Fitting a minibinder to a hemerythrin domain

How does a small protein grip a surface crowded with arginines? These side chains are long, flexible and well hydrated, and a partner must compensate for the water it displaces. Here they mingle with histidines and a little exposed hydrocarbon on a hemerythrin domain-containing protein from Myxococcota. All structures and outcomes below are model predictions, and experiments could show different effects on binding.

The target: MKRDPRLRGLSGDHHRALVLARSLRRRLDTGEELEPLAAEARSAYESELRAHFDVEEELLLPGLRDTDAEPLADRTLREHAAMAADLDAANDGERDALRRFAILLGEHVRFEESQLFPACERLLPDGTLEEAAMRRPKRSGTAD

The 64-residue starting binder: QYPHLTQEEIEMARELVEDFGVDITANMAREYYAREELQSSASRRAKRQFLRLLRELRRELEAQ

Predicted starting complex, target first:
């Protein structure tokens, strides 16, 4: 199955998020210092993840309310809030919180690609998907 | 072999293909490597090898 072209920009954000999540876990496991790792995670969150979450929360999730996919919207909001809280705790010095952030980030991306995005493709109006594409456009051509 | 990919990248490709299939994984990778900060020669080699790995994984799945 191919990803709807109007969600490909958001889907591309997910690859980078998975790279970050795996990198953070590996570097925590090898004993790297927490403060620079947590600062790197904060920088990625503020420069990329927040905008990605904003598009989902503002444009995708409202259209899932009052549908059979409402639990997916609820899970998305809970996981976004949990990641923000874990990142705050990591920036306050809690090493286990950064590990939880990295694990949840990876699991969250898998949830969105396998469950949330298919529900969005099934249920959301074309205009909603087009607006999401305008906020997070794909960057690549369609070759390949 | 994939000398321009880390073992972690190879493992990630297999996991993503298992979870989402090759076409979604390839879309994710193409969007990722289209970022302006990833246009170095090293990143372009990594992109080519990642996409080649995905084609190999497609062939393995079709052979099963």
């Amino acid at each position: 199955m191919k990803r709807d072209p109007r969600l490909r920009g958001l889907s591309g954000d997910h690859h980078r998020a998975l790279v970050l999540a795996r990198s953070l876990r590996r570097r925590l496991d090898t004993g790297e210092e927490l403060e620079p790792l947590a600062a790197e995670a904060r920088s990625a969150y503020e420069s990329e993840l927040r905008a990605h979450f904003d598009v989902e929360e503002e444009l995708l999730l409202p259209g899932l309310r009052d549908t059979d996919a409402e639990p997916l919207a609820d899970r998305t909001l809970r996981e976004h809030a949990a990641m923000a809280a874990d990142l705050d705790a990591a920036n306050d010095g809690e090493r286990d919180a950064l590990r939880r952030f990295a694990i949840l980030l990876g699991e969250h991306v898998r949830f969105e690609e396998s469950q949330l995005f298919p529900a969005c493709e099934r249920l959301l109006p074309d205009g909603t998907l087009e607006e999401a594409a305008m906020r997070r456009p794909k960057r690549s051509g369609t070759a390949d | 072999q994939y000398p321009h990919l880390t073992q972690e990248e190879i493992e990630m490709a297999r996991e993503l293909v298992e979870d989402f299939g090759v076409d979604i994984t390839a879309n994710m990778a193409r969007e990722y490597y289209a970022r302006e900060e990833l246009q170095s020669s090293a990143s372009r080699r990594a992109k080519r090898q990642f996409l080649r790995l995905l084609r190999e994984l497609r062939r393995e799945l079709e052979a099963q």

The binder meets the target mainly through its first two helices. Each mutant is made from the running best and compared with it. Replacements are always in the binder, and the partners they touch are in the target.

1. What follows from aspartate in place of Glu8, which forms a salt bridge with target Arg26, and methionine in place of Leu51, which grazes Asp144? Result: The pair is predicted to be beneficial and becomes the running best. Asp8 bridges to both Arg22 and Arg26, while Met51 makes no lasting contact. The shorter acid may sit better between the arginines, though its effect is not isolated.

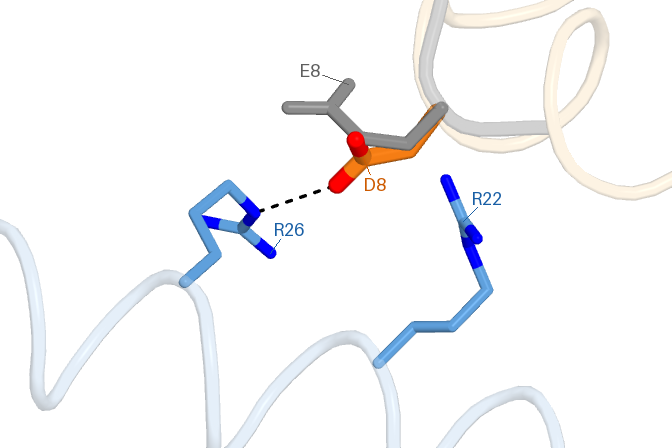
Aspartate in place of Glu8 by target Arg22 and Arg26, with the old side chain gray, the new one orange and the target's residues blue. Throughout, dashed lines are the polar contacts of just the one model drawn; the description keeps to bonds found in a majority of the models.

2. What about aspartate in place of Glu15, which pairs with target Arg22 and Arg110, and serine in place of Tyr32, which lies against His15 and Arg16? Result: A weaker binder is expected. Ser32 keeps those neighbours and hydrogen-bonds to His15, but Asp15 loses Arg110 and binder Asp8 loses Arg22. Shorter side chains may reach and cover less of the target.

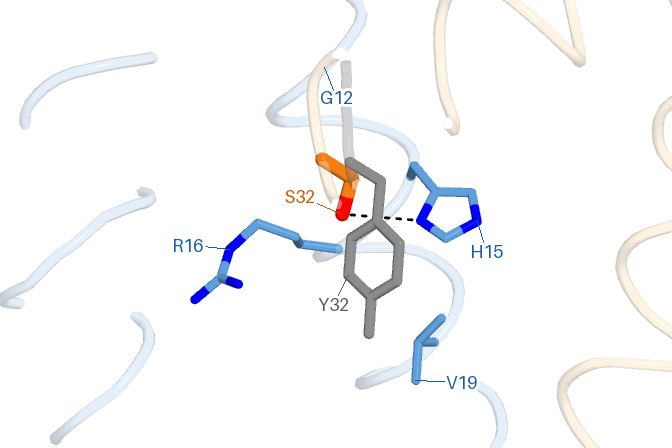
Serine in place of Tyr32, near target His15, Arg16 and Val19.

3. Suppose we put arginine in place of Glu11, a partner of target Arg22, and tryptophan in place of Phe20, which rests on Arg110, Glu113 and Ser114? Result: The prediction is strongly deleterious. No reliable binding arrangement emerges. Charge repulsion at position 11 or crowding at position 20 could be responsible.

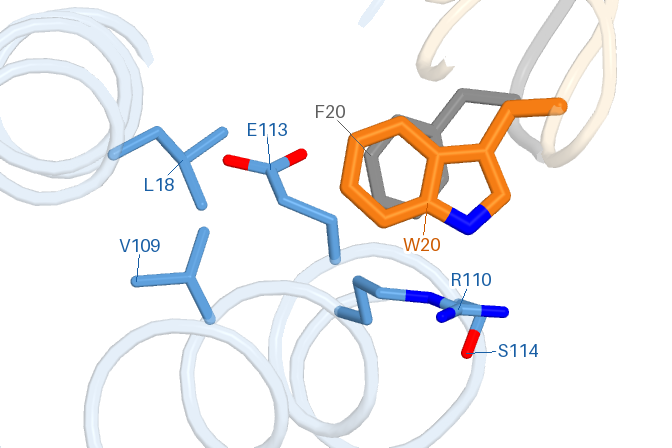
Tryptophan in place of Phe20, near target Arg110, Glu113 and Ser114.

4. How does lysine fare in place of Asn27, which only brushes target Lys2, Arg3, Arg8 and Asp144? Result: This mutant is expected to be a much weaker binder. The model cannot place it with confidence, plausibly because the added positive charge faces a mostly positive patch.

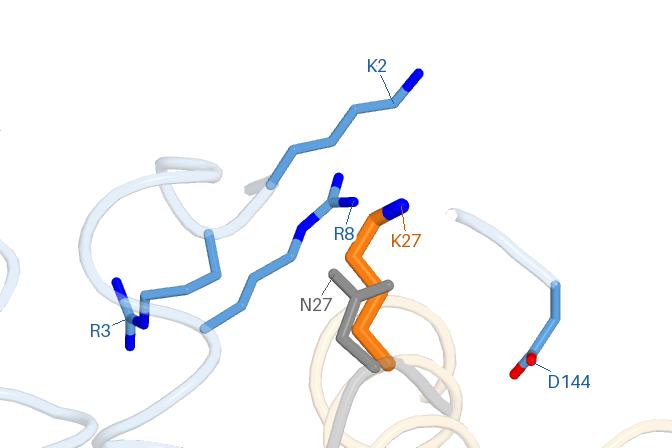
Lysine in place of Asn27, near target Lys2, Arg3, Arg8 and Asp144.

5. What if aspartate in place of Glu15, the partner of target Arg22 and Arg110, comes with valine in place of Ala29, which skims His15? Result: The combination is predicted to be deleterious. Val29 adds no real contact, and binder Met28 slips off Ser11 and His14. As in mutant 2, Asp15 loses Arg110 and Asp8 loses Arg22, which casts suspicion on the shared replacement.

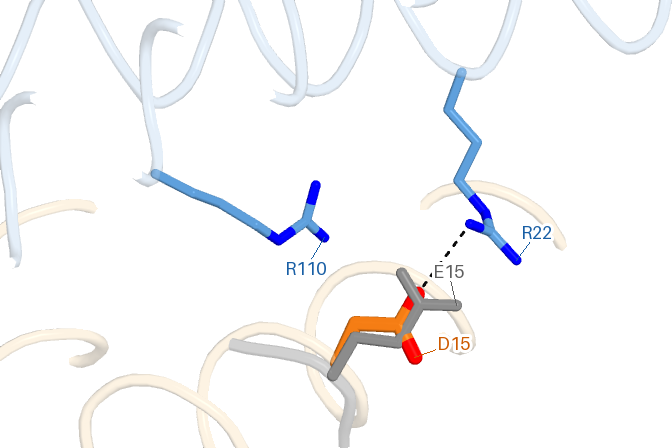
Aspartate in place of Glu15, with target Arg22 and Arg110.

6. Can tryptophan stand in place of Asp8, which bridges target Arg22 and Arg26, with tyrosine in place of Arg35, a loop residue that pairs with Glu48 and lies against the like-charged Arg16 and Arg139? Result: Binding is expected to weaken. Trp8 rests on Val19 and Arg22, while Tyr35 stays against the arginines and hydrogen-bonds to Asp13. These contacts apparently do not repay the lost salt bridges.

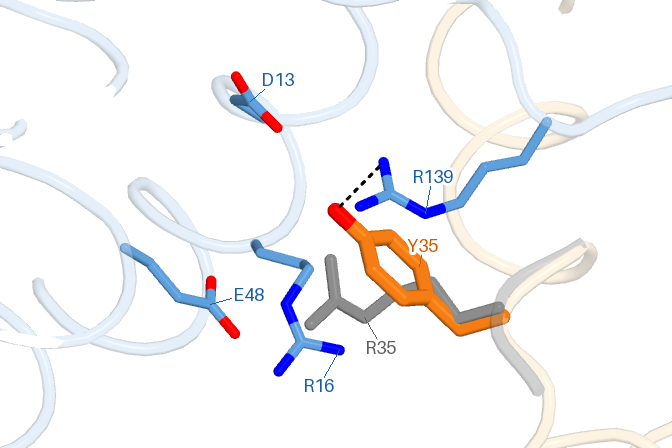
Tyrosine in place of Arg35, among target Asp13, Arg16, Glu48 and Arg139.

7. What does glutamine do in place of Asn27, with its faint contacts around the target's N-terminus? Result: The replacement is predicted to be beneficial, giving a new running best. Gln27 leans on Lys2 and hydrogen-bonds to the backbone of Arg3, while binder Ile24 and Phe50 settle on Met1 and His15. An extra methylene probably supplies reach without lysine's charge.

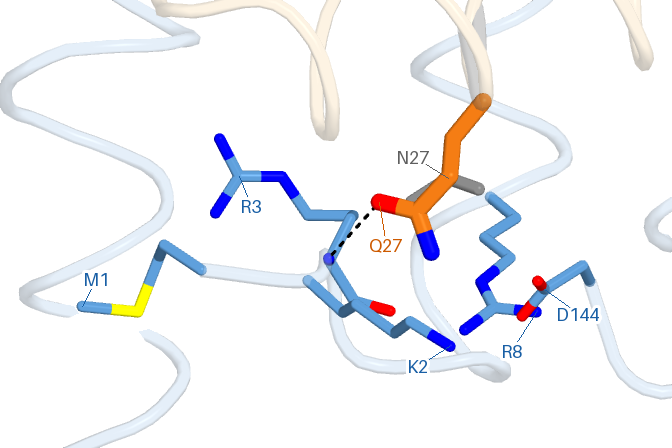
Glutamine in place of Asn27, near target Met1, Lys2 and Arg3.

8. And proline in place of Ser41, a third-helix residue with no lasting target contact? Result: The change is predicted to be neutral and is not kept. Pro41 also stays clear of the target, which likely explains the indifference.

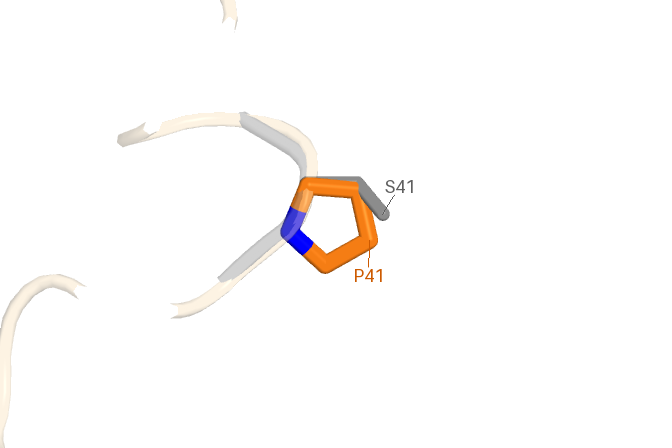
Proline in place of Ser41, with no target residue near enough to draw.

9. What comes of asparagine in place of Tyr32, which covers target His15, Arg16 and Val19, and glutamine in place of Ala34, which touches Arg139? Result: A much weaker binder is expected. Gln34 adds contact with Ser140, but Asn32 retains only His15. Together with the serine mutant, this suggests that the broad ring matters, though neither replacement is tested alone.

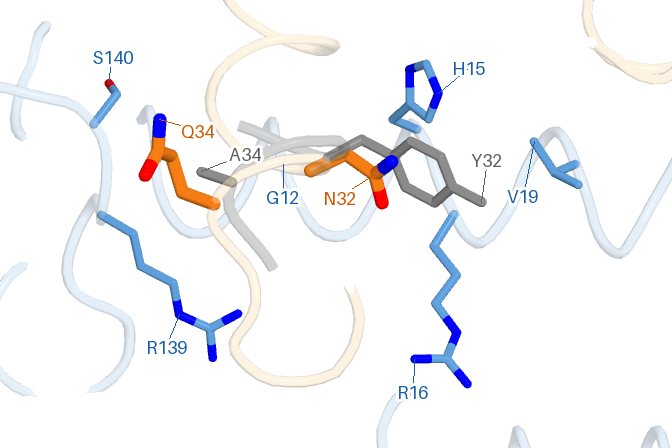
Asparagine in place of Tyr32 and glutamine in place of Ala34, near target His15, Arg16, Val19 and Arg139.

10. What happens with leucine in place of Glu11 and glutamine in place of Glu15, when both acids pair with target Arg22 and Glu15 also with Arg110? Result: The pair is predicted to be strongly deleterious. Leu11 hardly reaches Arg22, and Gln15 offers it only a hydrogen bond. Removing so much negative charge beside the arginines is the likely cost.

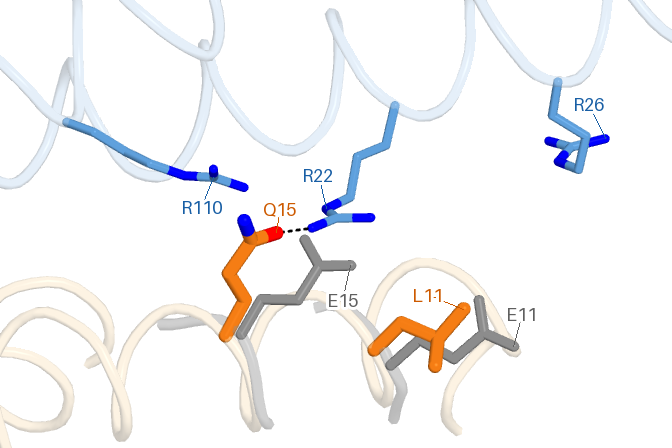
Leucine in place of Glu11 and glutamine in place of Glu15, near target Arg22, Arg26 and Arg110.

11. Glu31 touches target Arg8, Gly12 and Lys138 and hydrogen-bonds to Arg139 and Ser140, while Arg35 pairs with Glu48 beside Arg16 and Arg139. What if aspartate stands in place of each? Result: Expected binding falls sharply. Asp35 gains a salt bridge to Arg139, but Asp31 loses the hydrogen bonds, and binder Gln27, Ala34 and Phe50 shed contacts. Adding acid to a basic surface is apparently not enough.

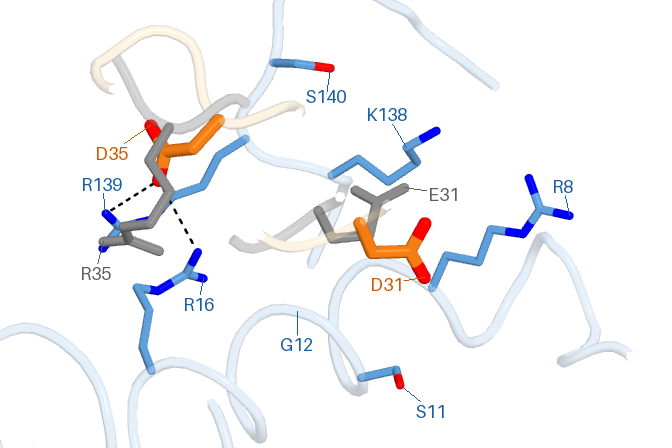
Aspartate in place of Glu31 and Arg35, near target Arg8, Arg16, Arg139 and Ser140.

12. Is lysine in place of Arg35 equivalent, given the arginine's contacts with target Arg16, Glu48 and Arg139? Result: The replacement is predicted to be deleterious. Lys35 leaves those partners and pairs with Asp13. Since the charge is unchanged, arginine's length and flat guanidinium group probably matter.

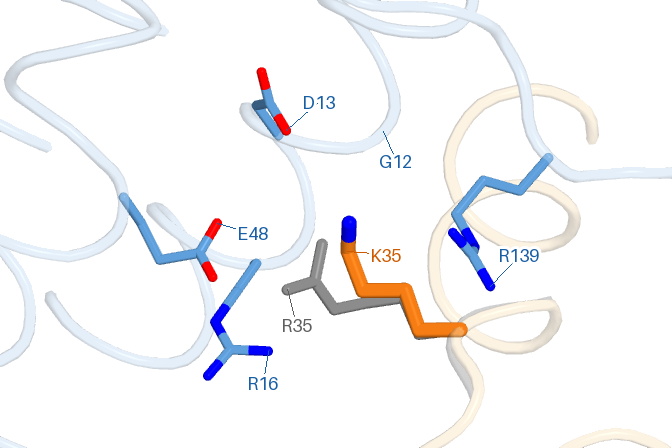
Lysine in place of Arg35, near target Asp13, Arg16, Glu48 and Arg139.

13. What of proline in place of Ile24, which rests on target Met1 and Lys2, with methionine in place of Arg35, the partner of Glu48? Result: Far weaker binding is predicted. The complex has no dependable arrangement. Proline may disturb the second helix, and methionine cannot form a salt bridge.

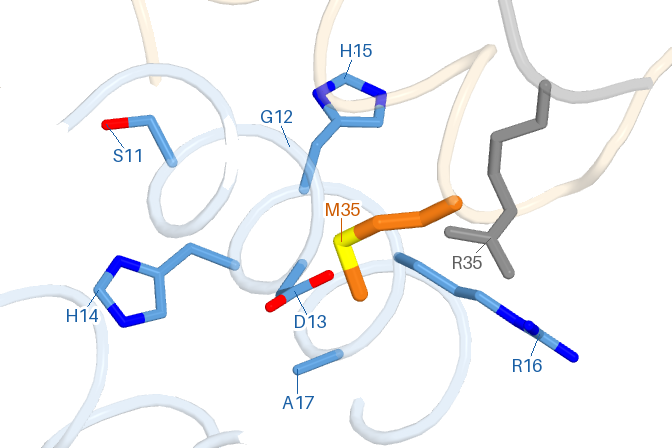
Methionine in place of Arg35, laid onto the earlier design's pose near target Asp13, His15 and Arg16.

14. How about tryptophan in place of Glu31, which hydrogen-bonds to target Arg139 and Ser140, and aspartate in place of Tyr32, which covers His15, Arg16 and Val19? Result: These replacements are predicted to be severely deleterious. The binder's position becomes uncertain, perhaps because bulk crowds position 31 while position 32 loses its ring.

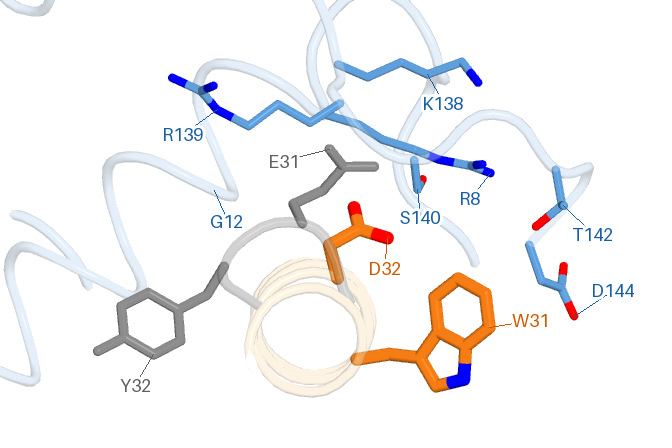
Tryptophan in place of Glu31 and aspartate in place of Tyr32, laid onto the earlier design's pose near target Arg8, Gly12 and Arg139.

15. Consider lysine in place of both Gln27, which holds target Lys2 and Arg3, and Glu31, which lies by Arg8, Lys138 and Arg139. What should we expect? Result: The mutant is expected to be a far weaker binder. No convincing complex forms. Repulsion is the probable cause, and lysine at position 27 has already had this effect alone.

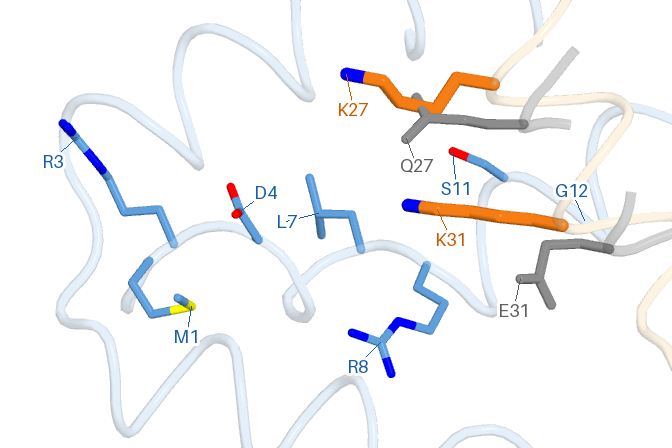
Lysine in place of Gln27 and Glu31, near target Met1, Arg3 and Arg8.

16. What is the effect of asparagine in place of Asp19, which pairs with target Arg110, and tryptophan in place of Asp23, which grazes Met1? Result: The predicted effect is deleterious. Trp23 lies against Lys2 and Asp144, but binder Gln27 loses Lys2 and Asn19 scarcely meets Arg110. The lost salt bridge may outweigh the new packing.

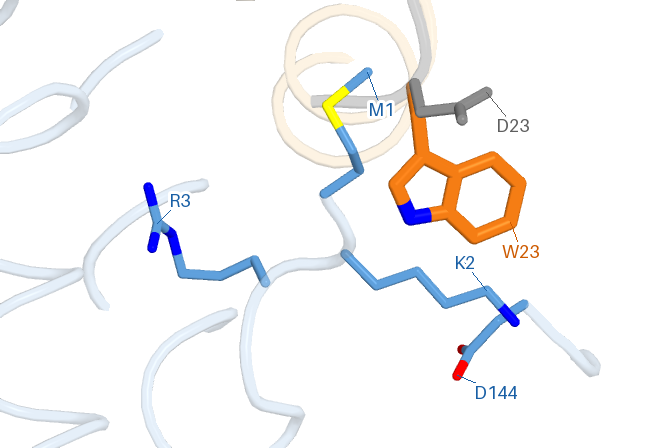
Tryptophan in place of Asp23, near target Met1, Lys2, Arg3 and Asp144.

17. What if glutamate returns in place of Asp8, which bridges target Arg22 and Arg26, with asparagine in place of Arg30, which touches Asp144? Result: We expect a weaker binder. Glu8 keeps the Arg26 bridge but trades the one to Arg22 for a backbone hydrogen bond, and Asn30 only brushes Ser140. This fits a preference for aspartate at position 8 without proving it.

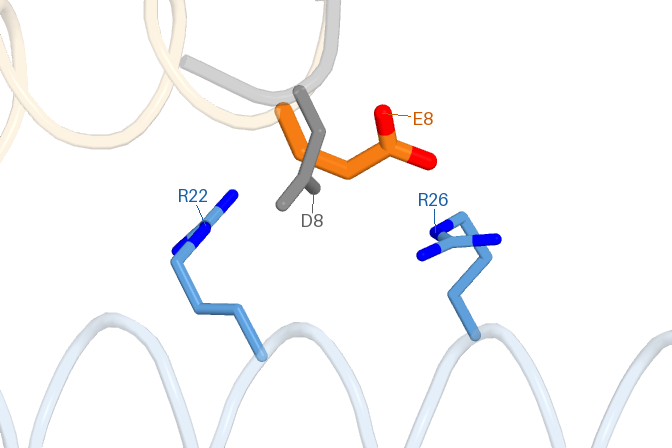
Glutamate in place of Asp8, with target Arg22 and Arg26.

18. How does the binder take tyrosine in place of Phe20, which rests on target Arg110, Glu113 and Ser114, and aspartate in place of Glu37, which pairs with Arg16? Result: The prediction is strongly deleterious. No trustworthy pose remains, so contacts cannot explain it. As with tryptophan, a larger side chain may not fit at position 20.

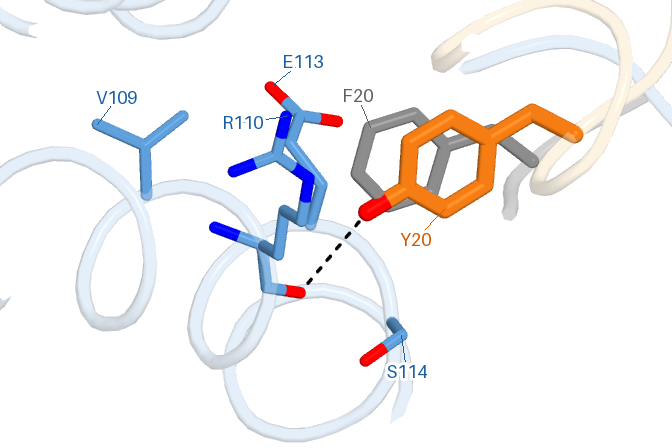
Tyrosine in place of Phe20, near target Val109, Arg110, Glu113 and Ser114.

19. What about aspartate in place of Phe20, which lies against target Arg110, Glu113 and Ser114, and alanine in place of Glu31, which hydrogen-bonds to Arg139 and Ser140? Result: A much stronger binder is expected, and it becomes the running best. Asp20 forms a salt bridge with Arg110, and Ala31 sits against Arg8 and Ser11. Binder Asp8 gains a hydrogen bond to Ser23 and Glu9 meets Val19, although the Glu11–Arg22 and Glu15–Arg110 bridges are lost. Smaller side chains may let the helices reseat, making the hydrogen bonds of Glu31 dispensable, but the credit cannot be divided between the replacements.

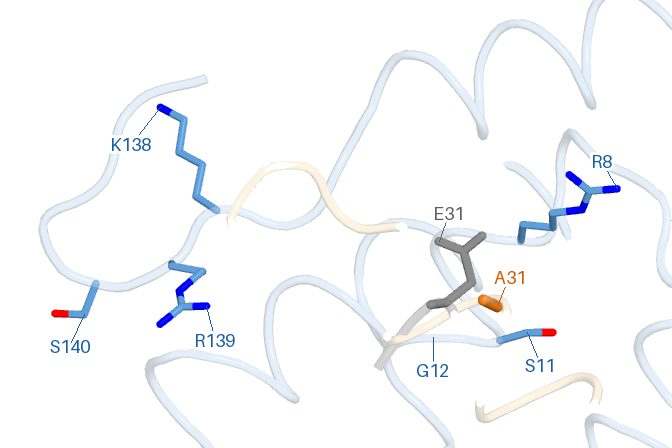
Alanine in place of Glu31, near target Arg8, Ser11 and Gly12.

Mutant 19 is the best overall, with a confidently modelled interface and far stronger predicted binding than the start. It carries forward Asp8, Asp20, Gln27, Ala31 and Met51.

Its sequence: QYPHLTQDEIEMARELVEDDGVDITAQMARAYYAREELQSSASRRAKRQFMRLLRELRRELEAQ

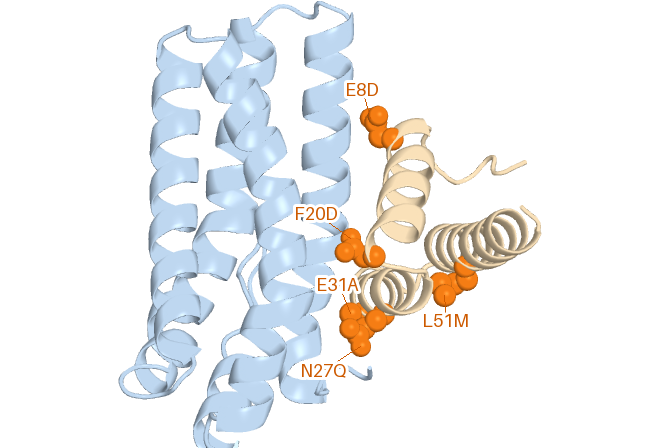
The final complex, with the target pale blue, the binder pale orange and side chains that differ from the start as orange spheres.

What, then, does this target want? The predictions favor well-placed acids along the binder's first helix: Asp8 for target Arg26, Glu15 for Arg22 and Arg25, and Asp19 and Asp20 for Arg110. Binder Met12, Leu16 and Met28, never varied here, supply nonpolar packing around target Leu18. On the second helix, the predictions favor neutral glutamine at position 27 to reach the backbone of target Arg3, small alanine at 31 (tested only alongside Asp20), and tyrosine at 32 over target His15 and Arg16. Arginine is preferred at loop position 35, where it finally pairs with target Asp13.

They disfavor lysine at position 27 and, with less certainty because the replacements come in pairs, positive charge at 11 or 31, larger rings at 20, bulk at 31, proline at 24, small polar residues at 32, and shortening or neutralizing Glu15.